The target is inositol-1,3,4-trisphosphate 5/6-kinase from Schistosoma.

Target sequence: MSDIRNEIFVPKFCLLPQKDPTKLCDAGISYPIVCKSLMAHGNDNVHKIAIVFNDSGLDHLTYPIFVQQFIKHNGKVLKLFVVGDHSCVTEVPSIKNHDKSDRTPIFFHSHSVSKDGCQSPLSELSSFSDKQTTTPYDKSLFDMLAHEVRKTLKIDLFGIDLICATGNSISDALSKSNKYAIIDLNIFPS

Starting minibinder: RRRRRRRLRRMFLAALALIDDEDFYEEIMELRDERLDIRMVIAIVLMPLLAVLLNDDDRRRRRR

Modelled complex:
């Protein structure tokens, strides 16, 4: 693979210090959207992630937030973990696909493991099926991605969360040639 | 631990140095709050760089 840009993309995003539907529109982001609170996870039960379906859903979020375009996918997250020249991939359940609607937001925690456990709305996760145990992926593509990210961002210990986008859910701004969306970057101090 | 916090602060400063967009830089600097999750802030600072690296936009066409 000579150019990973044909197969991997970053969904549209923006930063909202407070409710601002106009900024979403200006960024070319349409509902549904993924909203991630930037507030540090303390001992409270603040929901860190929400799926928001309309402007009124922005009212109850914990600002500031990072907003990403929701990308329809196969219900799994591929977690690429990189340590220097070494990498590995694991697979975990992802959020069910959703469409624009009048419904109220879906809230869940995406947080580090704690003794109290983390609550997520399990009904909103894709169901685990015995016949769908792994998602095929191109290891050489992910190795190339890891190399480019290490070089460009000058980091050696990080995680990248990717989803396998389905063709029918990709926005008009993204060509159908892209297969994987980067939805999260996890940086580890060492 | 305090050593881990100092390393995160250094990583944040290094990420800030990579920003090429002055409006975005100011937005991040106005956002600083000790209550924020610094690892998420670092990731958000780096996300535009990933978008430039990866996304299929006018920059790829101008390279030709």

All structures here were computed, and every statement about binding is a prediction drawn from a modelled interface, with nothing measured.

The first mutant, Leu31 to Tyr with Leu54 to Asp, was predicted to bind far more weakly than the starting design, which remained the incumbent. Binder Leu31 had rested on target Leu15 and Pro64, while Leu54, in helix 3, sat among target Ile4, Ile8, Leu145 and Ile182. The mutant could not be placed reliably. Burying a carboxylate in that greasy cluster was probably costly, though the tyrosine may have contributed.

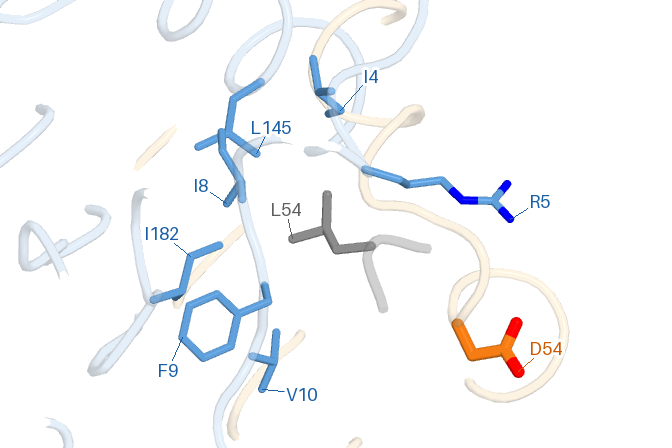
Leu54 to Asp, overlaid on the earlier pose near target Ile4, Ile8, Leu145 and Ile182, with the old side chain gray, the new one orange and target residues blue. Here and below, any dashes link polar atoms that lie close in one sampled model; only those that persist from model to model count as bonds in the text.

Leu53 to Arg with Leu54 to Phe raised predicted affinity, and this mutant became the incumbent. Where Leu53 had only leaned on target Glu148, arginine formed a salt bridge with it, despite the nearby positive charge of target Arg5. Phe54 kept the leucine's partners and also reached target Glu148 and Val149. Both charge pairing and fuller hydrophobic packing could have helped.

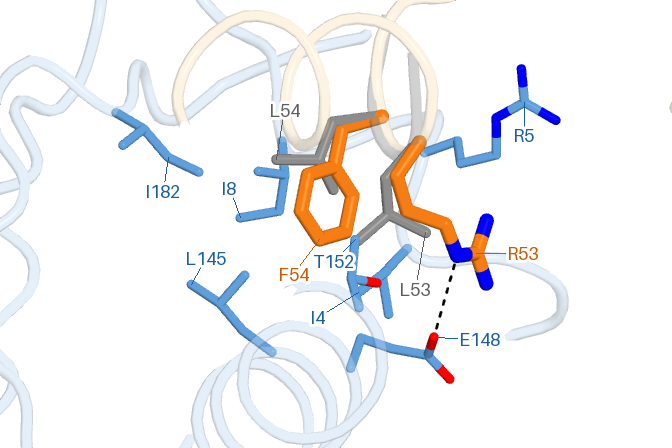
Leu53 to Arg and Leu54 to Phe, with target Ile4, Arg5, Ile8, Leu145, Glu148 and Ile182.

With Arg39 to Lys and Asn55 to Gln, the modelled interaction got weaker, and neither edit was kept. Either residue at binder position 39 only grazed target Ile187. Gln55, just past helix 3, preserved the hydrogen bond to the backbone of target Val10 but lost the packing against it, so the longer amide may have fitted less snugly.

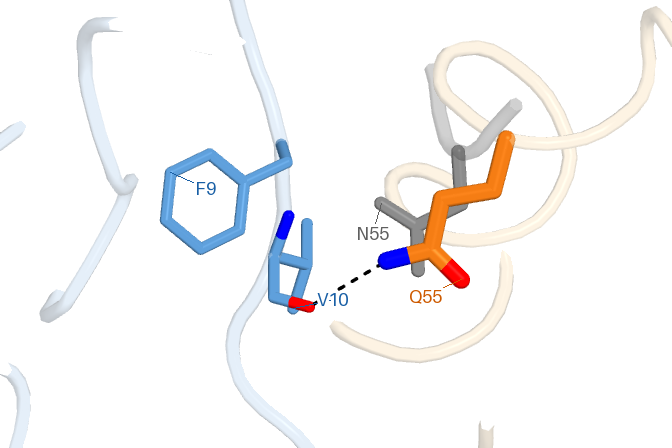
Asn55 to Gln beside target Phe9 and Val10.

Ala15 to His plus Leu18 to Met, both in helix 1, was predicted to bind worse and was dropped. Unlike the alanine, His15 engaged target Leu153, touching it and hydrogen bonding to its backbone. However, Met18 gave up the leucine's contact with target Lys154 and merely brushed Thr152, while binder Ala43 eased off target Leu185. These losses apparently outweighed the new bond.

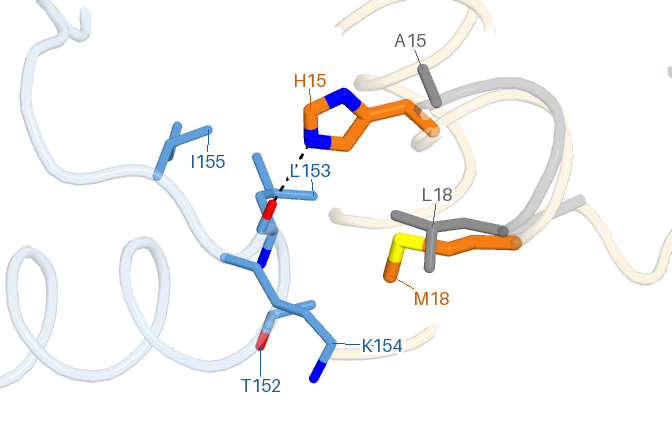
Ala15 to His and Leu18 to Met, with target Thr152, Leu153, Lys154 and Ile155.

Leu36 to Ala with Pro48 to Asp was predicted to bind more tightly, so both edits were carried forward. The alanine, in the loop before helix 3, loosened the leucine's grip on target Leu38, Met39 and Pro64, and Asp48 lay against target Phe13 as the proline had. Nearby, binder Asp37 gained a hydrogen bond to target His47 and binder Leu31 reached target Leu38, although binder Arg35 lost its backbone bond to target Ala40. Removing a proline from within helix 3 may have relieved strain, but the edits were not tested separately.

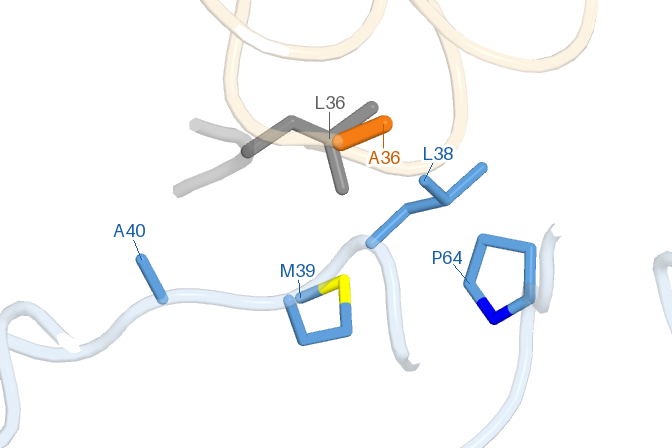
Leu36 to Ala, with target Leu38, Met39, Ala40 and Pro64.

Predicted affinity hardly moved for Leu8 to Tyr with Ala43 to Glu, and the incumbent stayed. Binder position 8 traded target Phe188 for Pro189. Glu43 stretched along target Leu185, Asn186 and Ile187, hydrogen bonding to the Ile187 backbone, while the bond from binder Asp37 to target His47 disappeared. The cost of stripping water from a glutamate may have offset its added contacts.

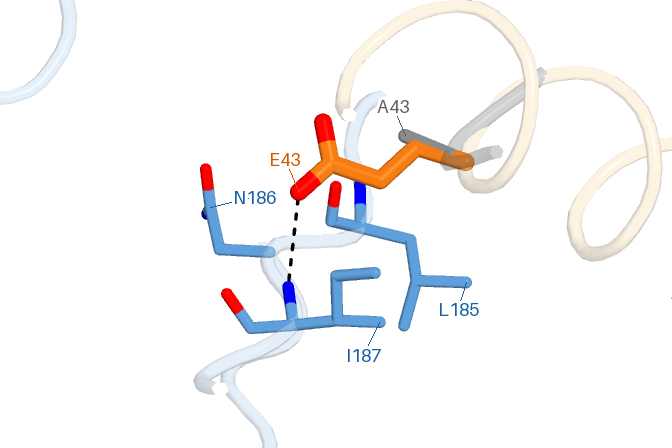
Ala43 to Glu alongside target Leu185, Asn186 and Ile187.

Met40 to Leu and Arg64 to Val left the modelled interaction about as strong as before and were not adopted. Leu40 met target Lys36, Leu38 and His47 just as methionine had, suggesting that either hydrophobic side chain can serve there. Position 64, the binder's C-terminus, had no lasting target contact in either form.

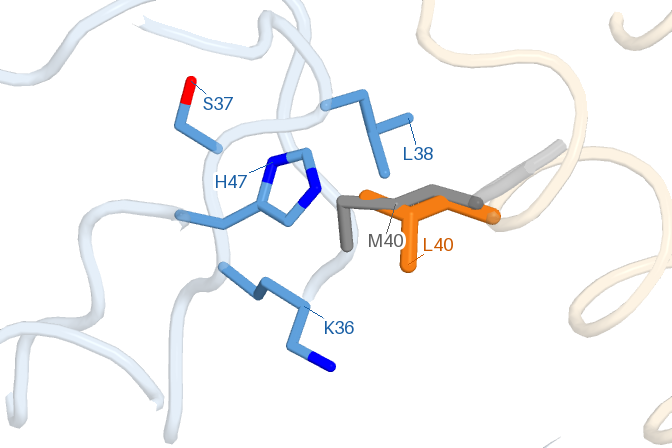
Met40 to Leu, with target Lys36, Ser37, Leu38 and His47.

The mutant carrying Arg4 to Leu and Arg35 to Gly was predicted to bind better and took over as incumbent. The contacts do not readily explain why. Binder position 4 had no stable partner before or after, and position 35 still only skimmed target Met39. Binder Ile42 settled onto target Ile187, but hydrogen bonds to target His47 and Asn45 were lost. Glycine may have eased the turn after helix 2, or shedding positive charge may have helped.

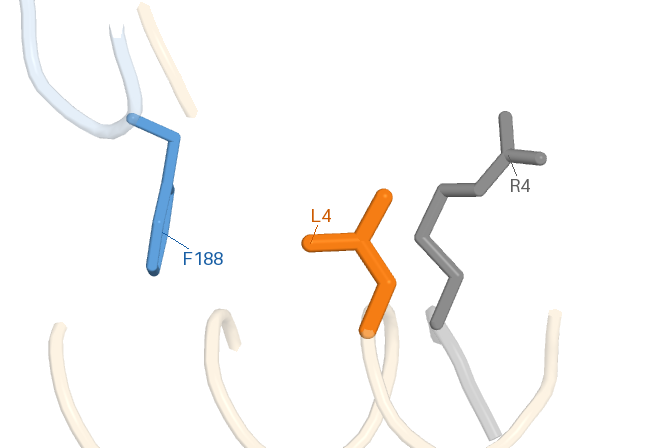
Arg4 to Leu, with target Phe188.

Asp37 to Ala with Leu50 to Phe gave far lower predicted affinity and was discarded. The backbone hydrogen bond between binder Asp37 and target Leu38 vanished. Alanine has the same backbone groups, so the aspartate may have been shaping the loop. Phe50 left the leucine's partners, target Val149 and Leu153, for Glu148, and binder Ile42 and Leu49 lost their packing too, as though an oversized ring had displaced helix 3.

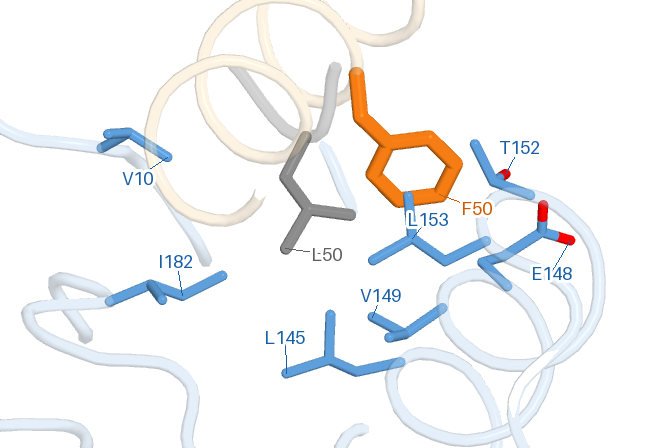
Leu50 to Phe among target Val10, Leu145, Glu148, Val149, Leu153 and Ile182.

Ala36 to Asp with Asp48 to Asn was predicted to bind far worse, leaving the incumbent in place. Binder Ala36 had been touching target Leu38, and binder Asp48 target Phe13, but the mutant had no trustworthy pose to compare. A charge beside the nonpolar Leu38 is a plausible cause, although an effect of the asparagine cannot be excluded.

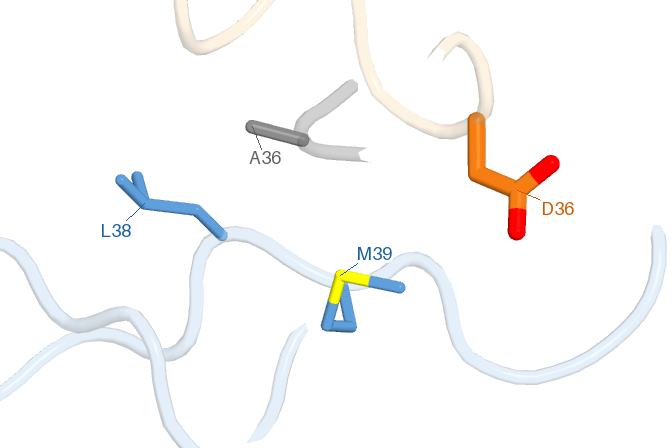
Ala36 to Asp, overlaid on the earlier pose beside target Leu38 and Met39.

Pairing Leu8 to Tyr with Leu46 to Met made little difference to predicted binding, so neither was retained. Tyr8 reached target Pro189, whereas the leucine by now had no steady partner. Met46 stayed on target Leu153 but swapped Leu185 for Ile187, which binder Ile42 released. This looked like a redistribution of hydrophobic contact with no net gain.

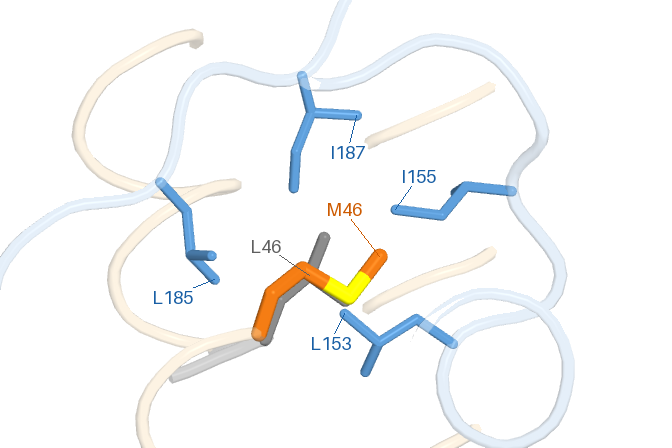
Leu46 to Met, with target Leu153, Ile155, Leu185 and Ile187.

After Arg59 to Ala and Arg60 to Ser, predicted affinity was essentially unchanged, and the incumbent stood. Both positions lie in helix 4 and made no persistent contact with the target before or after, which probably explains their tolerance.

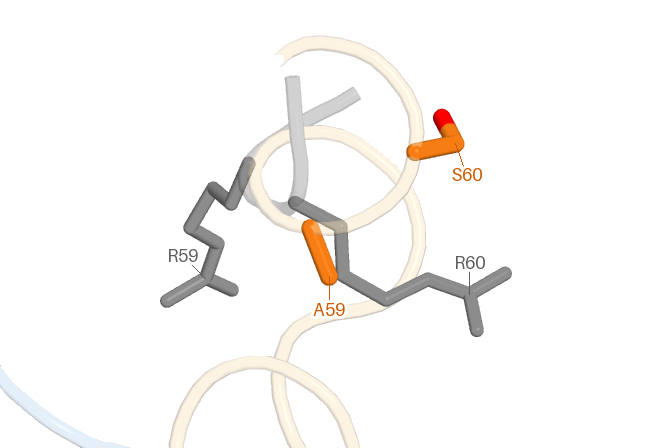
Arg59 to Ala and Arg60 to Ser, with the old binder overlaid on the new pose and no target residue near enough to draw.

The modelled interaction became much weaker with Glu34 to Tyr and Gly35 to Val, and the pair was rejected. Tyr34 gained packing against target Pro64 and Val35 against target Leu38, yet binder Asp37 lost its backbone hydrogen bond to Leu38. Branched valine allows fewer backbone conformations than glycine or the original arginine, so it may have pulled the loop out of register.

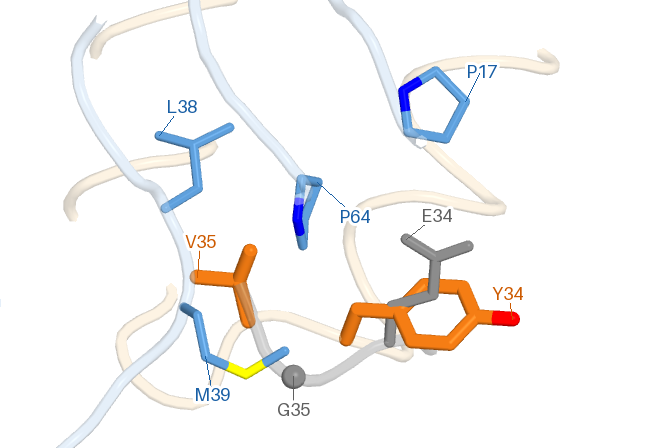
Glu34 to Tyr and Gly35 to Val, with target Pro17, Leu38, Met39 and Pro64.

Phe24 to Asp with Phe54 to Glu was predicted to bind far more weakly and was set aside. No dependable binding pose emerged. Binder Phe24 had only brushed target Leu15, but Phe54 had nestled among target Ile4, Arg5, Ile8, Leu145 and Ile182. As with the earlier aspartate, an acid probably suited this mostly nonpolar site poorly, though losing Phe24 could also have disturbed the binder's fold.

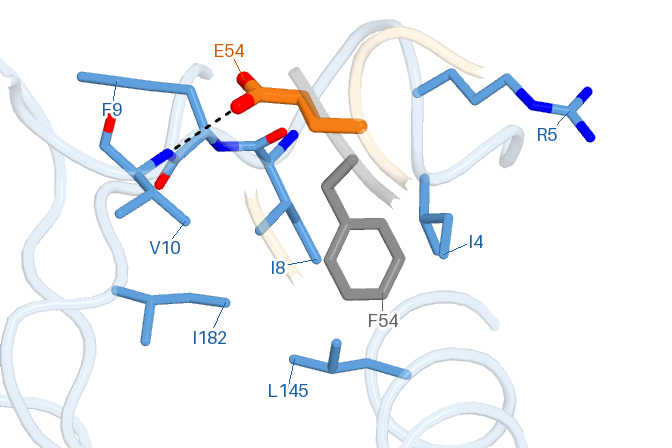
Phe54 to Glu, with target Ile4, Arg5, Ile8, Leu145 and Ile182.

Arg39 to Lys combined with Leu46 to Met was predicted to bind about as well as the incumbent and did not replace it. Lys39 stayed at the fringe of target Asn45 and Ile187, while Met46 lay against target Leu153, Ile155 and Ile187. The tolerance of lysine here hints that Gln55 caused the earlier decline, although the surrounding sequence had since changed.

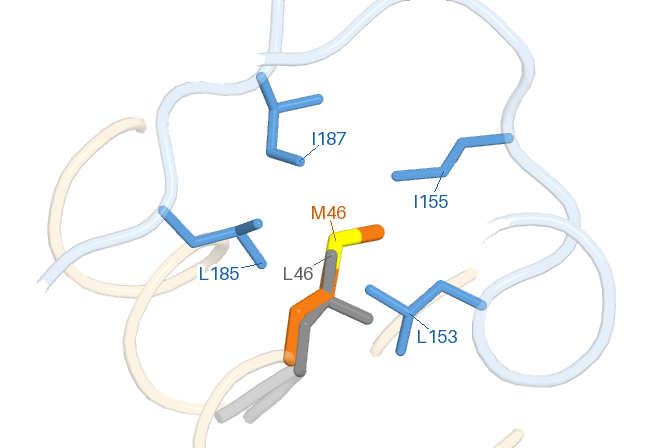
Leu46 to Met amid target Leu153, Ile155, Leu185 and Ile187.

Met11 to Ile with Leu46 to Met kept predicted affinity roughly level, and the incumbent was retained. Ile11 still touched target Ile187, and Met46 held the leucine's partners, target Leu153 and Leu185. Both sites seemed to accept a similar hydrophobic side chain.

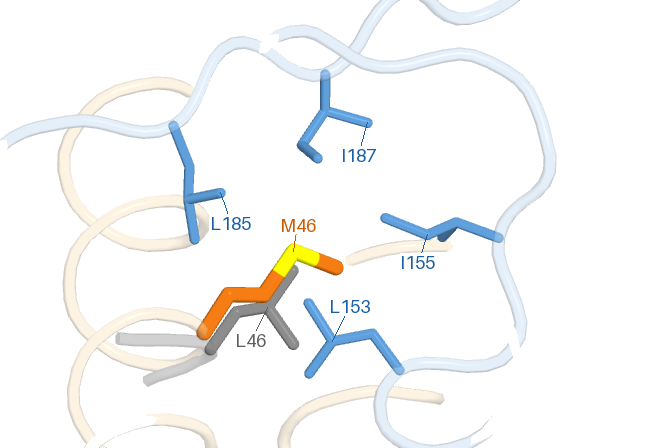
Leu46 to Met, shown with target Leu153, Ile155, Leu185 and Ile187.

The best design overall carried Arg4 to Leu, Arg35 to Gly, Leu36 to Ala, Pro48 to Asp, Leu53 to Arg and Leu54 to Phe. It was predicted to bind far better than the start, with a confidently modelled interface.

Final sequence: RRRLRRRLRRMFLAALALIDDEDFYEEIMELRDEGADIRMVIAIVLMDLLAVRFNDDDRRRRRR

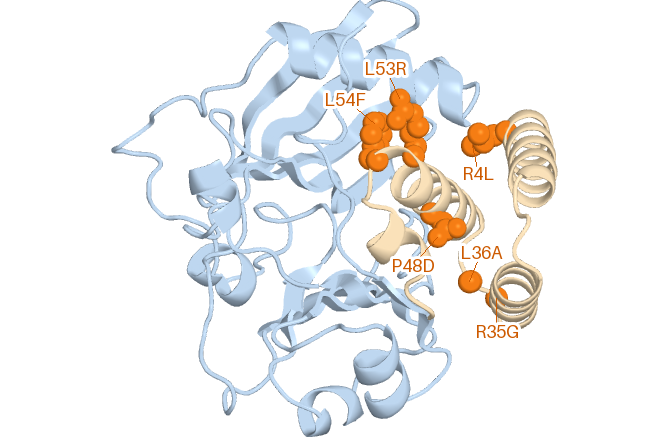
The final complex, with the target pale blue, the binder pale orange and the side chains that differ from the start as orange spheres.

For this target, the predictions favored a hydrophobic face along binder helix 3. Met40 and Ile44 covered target Leu38, Met47 lay along target Ile182 to Leu185, and Leu46, Leu49 and Leu50 gathered around target Leu153. Leucine and methionine appeared interchangeable at binder positions 40 and 46. The preferred end of the helix paired Phe54, in the cluster around target Ile8 and Leu145, with Arg53 opposite target Glu148, followed by Asn55 bonding to the backbone of target Val10.

Elsewhere, the favored design kept a nonpolar residue at binder position 11 against target Ile187, Leu31 on target Leu15, and Glu27 in a salt bridge with target Lys23. Its loop had small residues at positions 35 and 36, with Asp37 holding the backbone bond to target Leu38. The predictions argued against acids at binder positions 36 and 54, an aromatic ring at 50, and loop edits that break that backbone bond, though each warning rests on mutants with paired edits.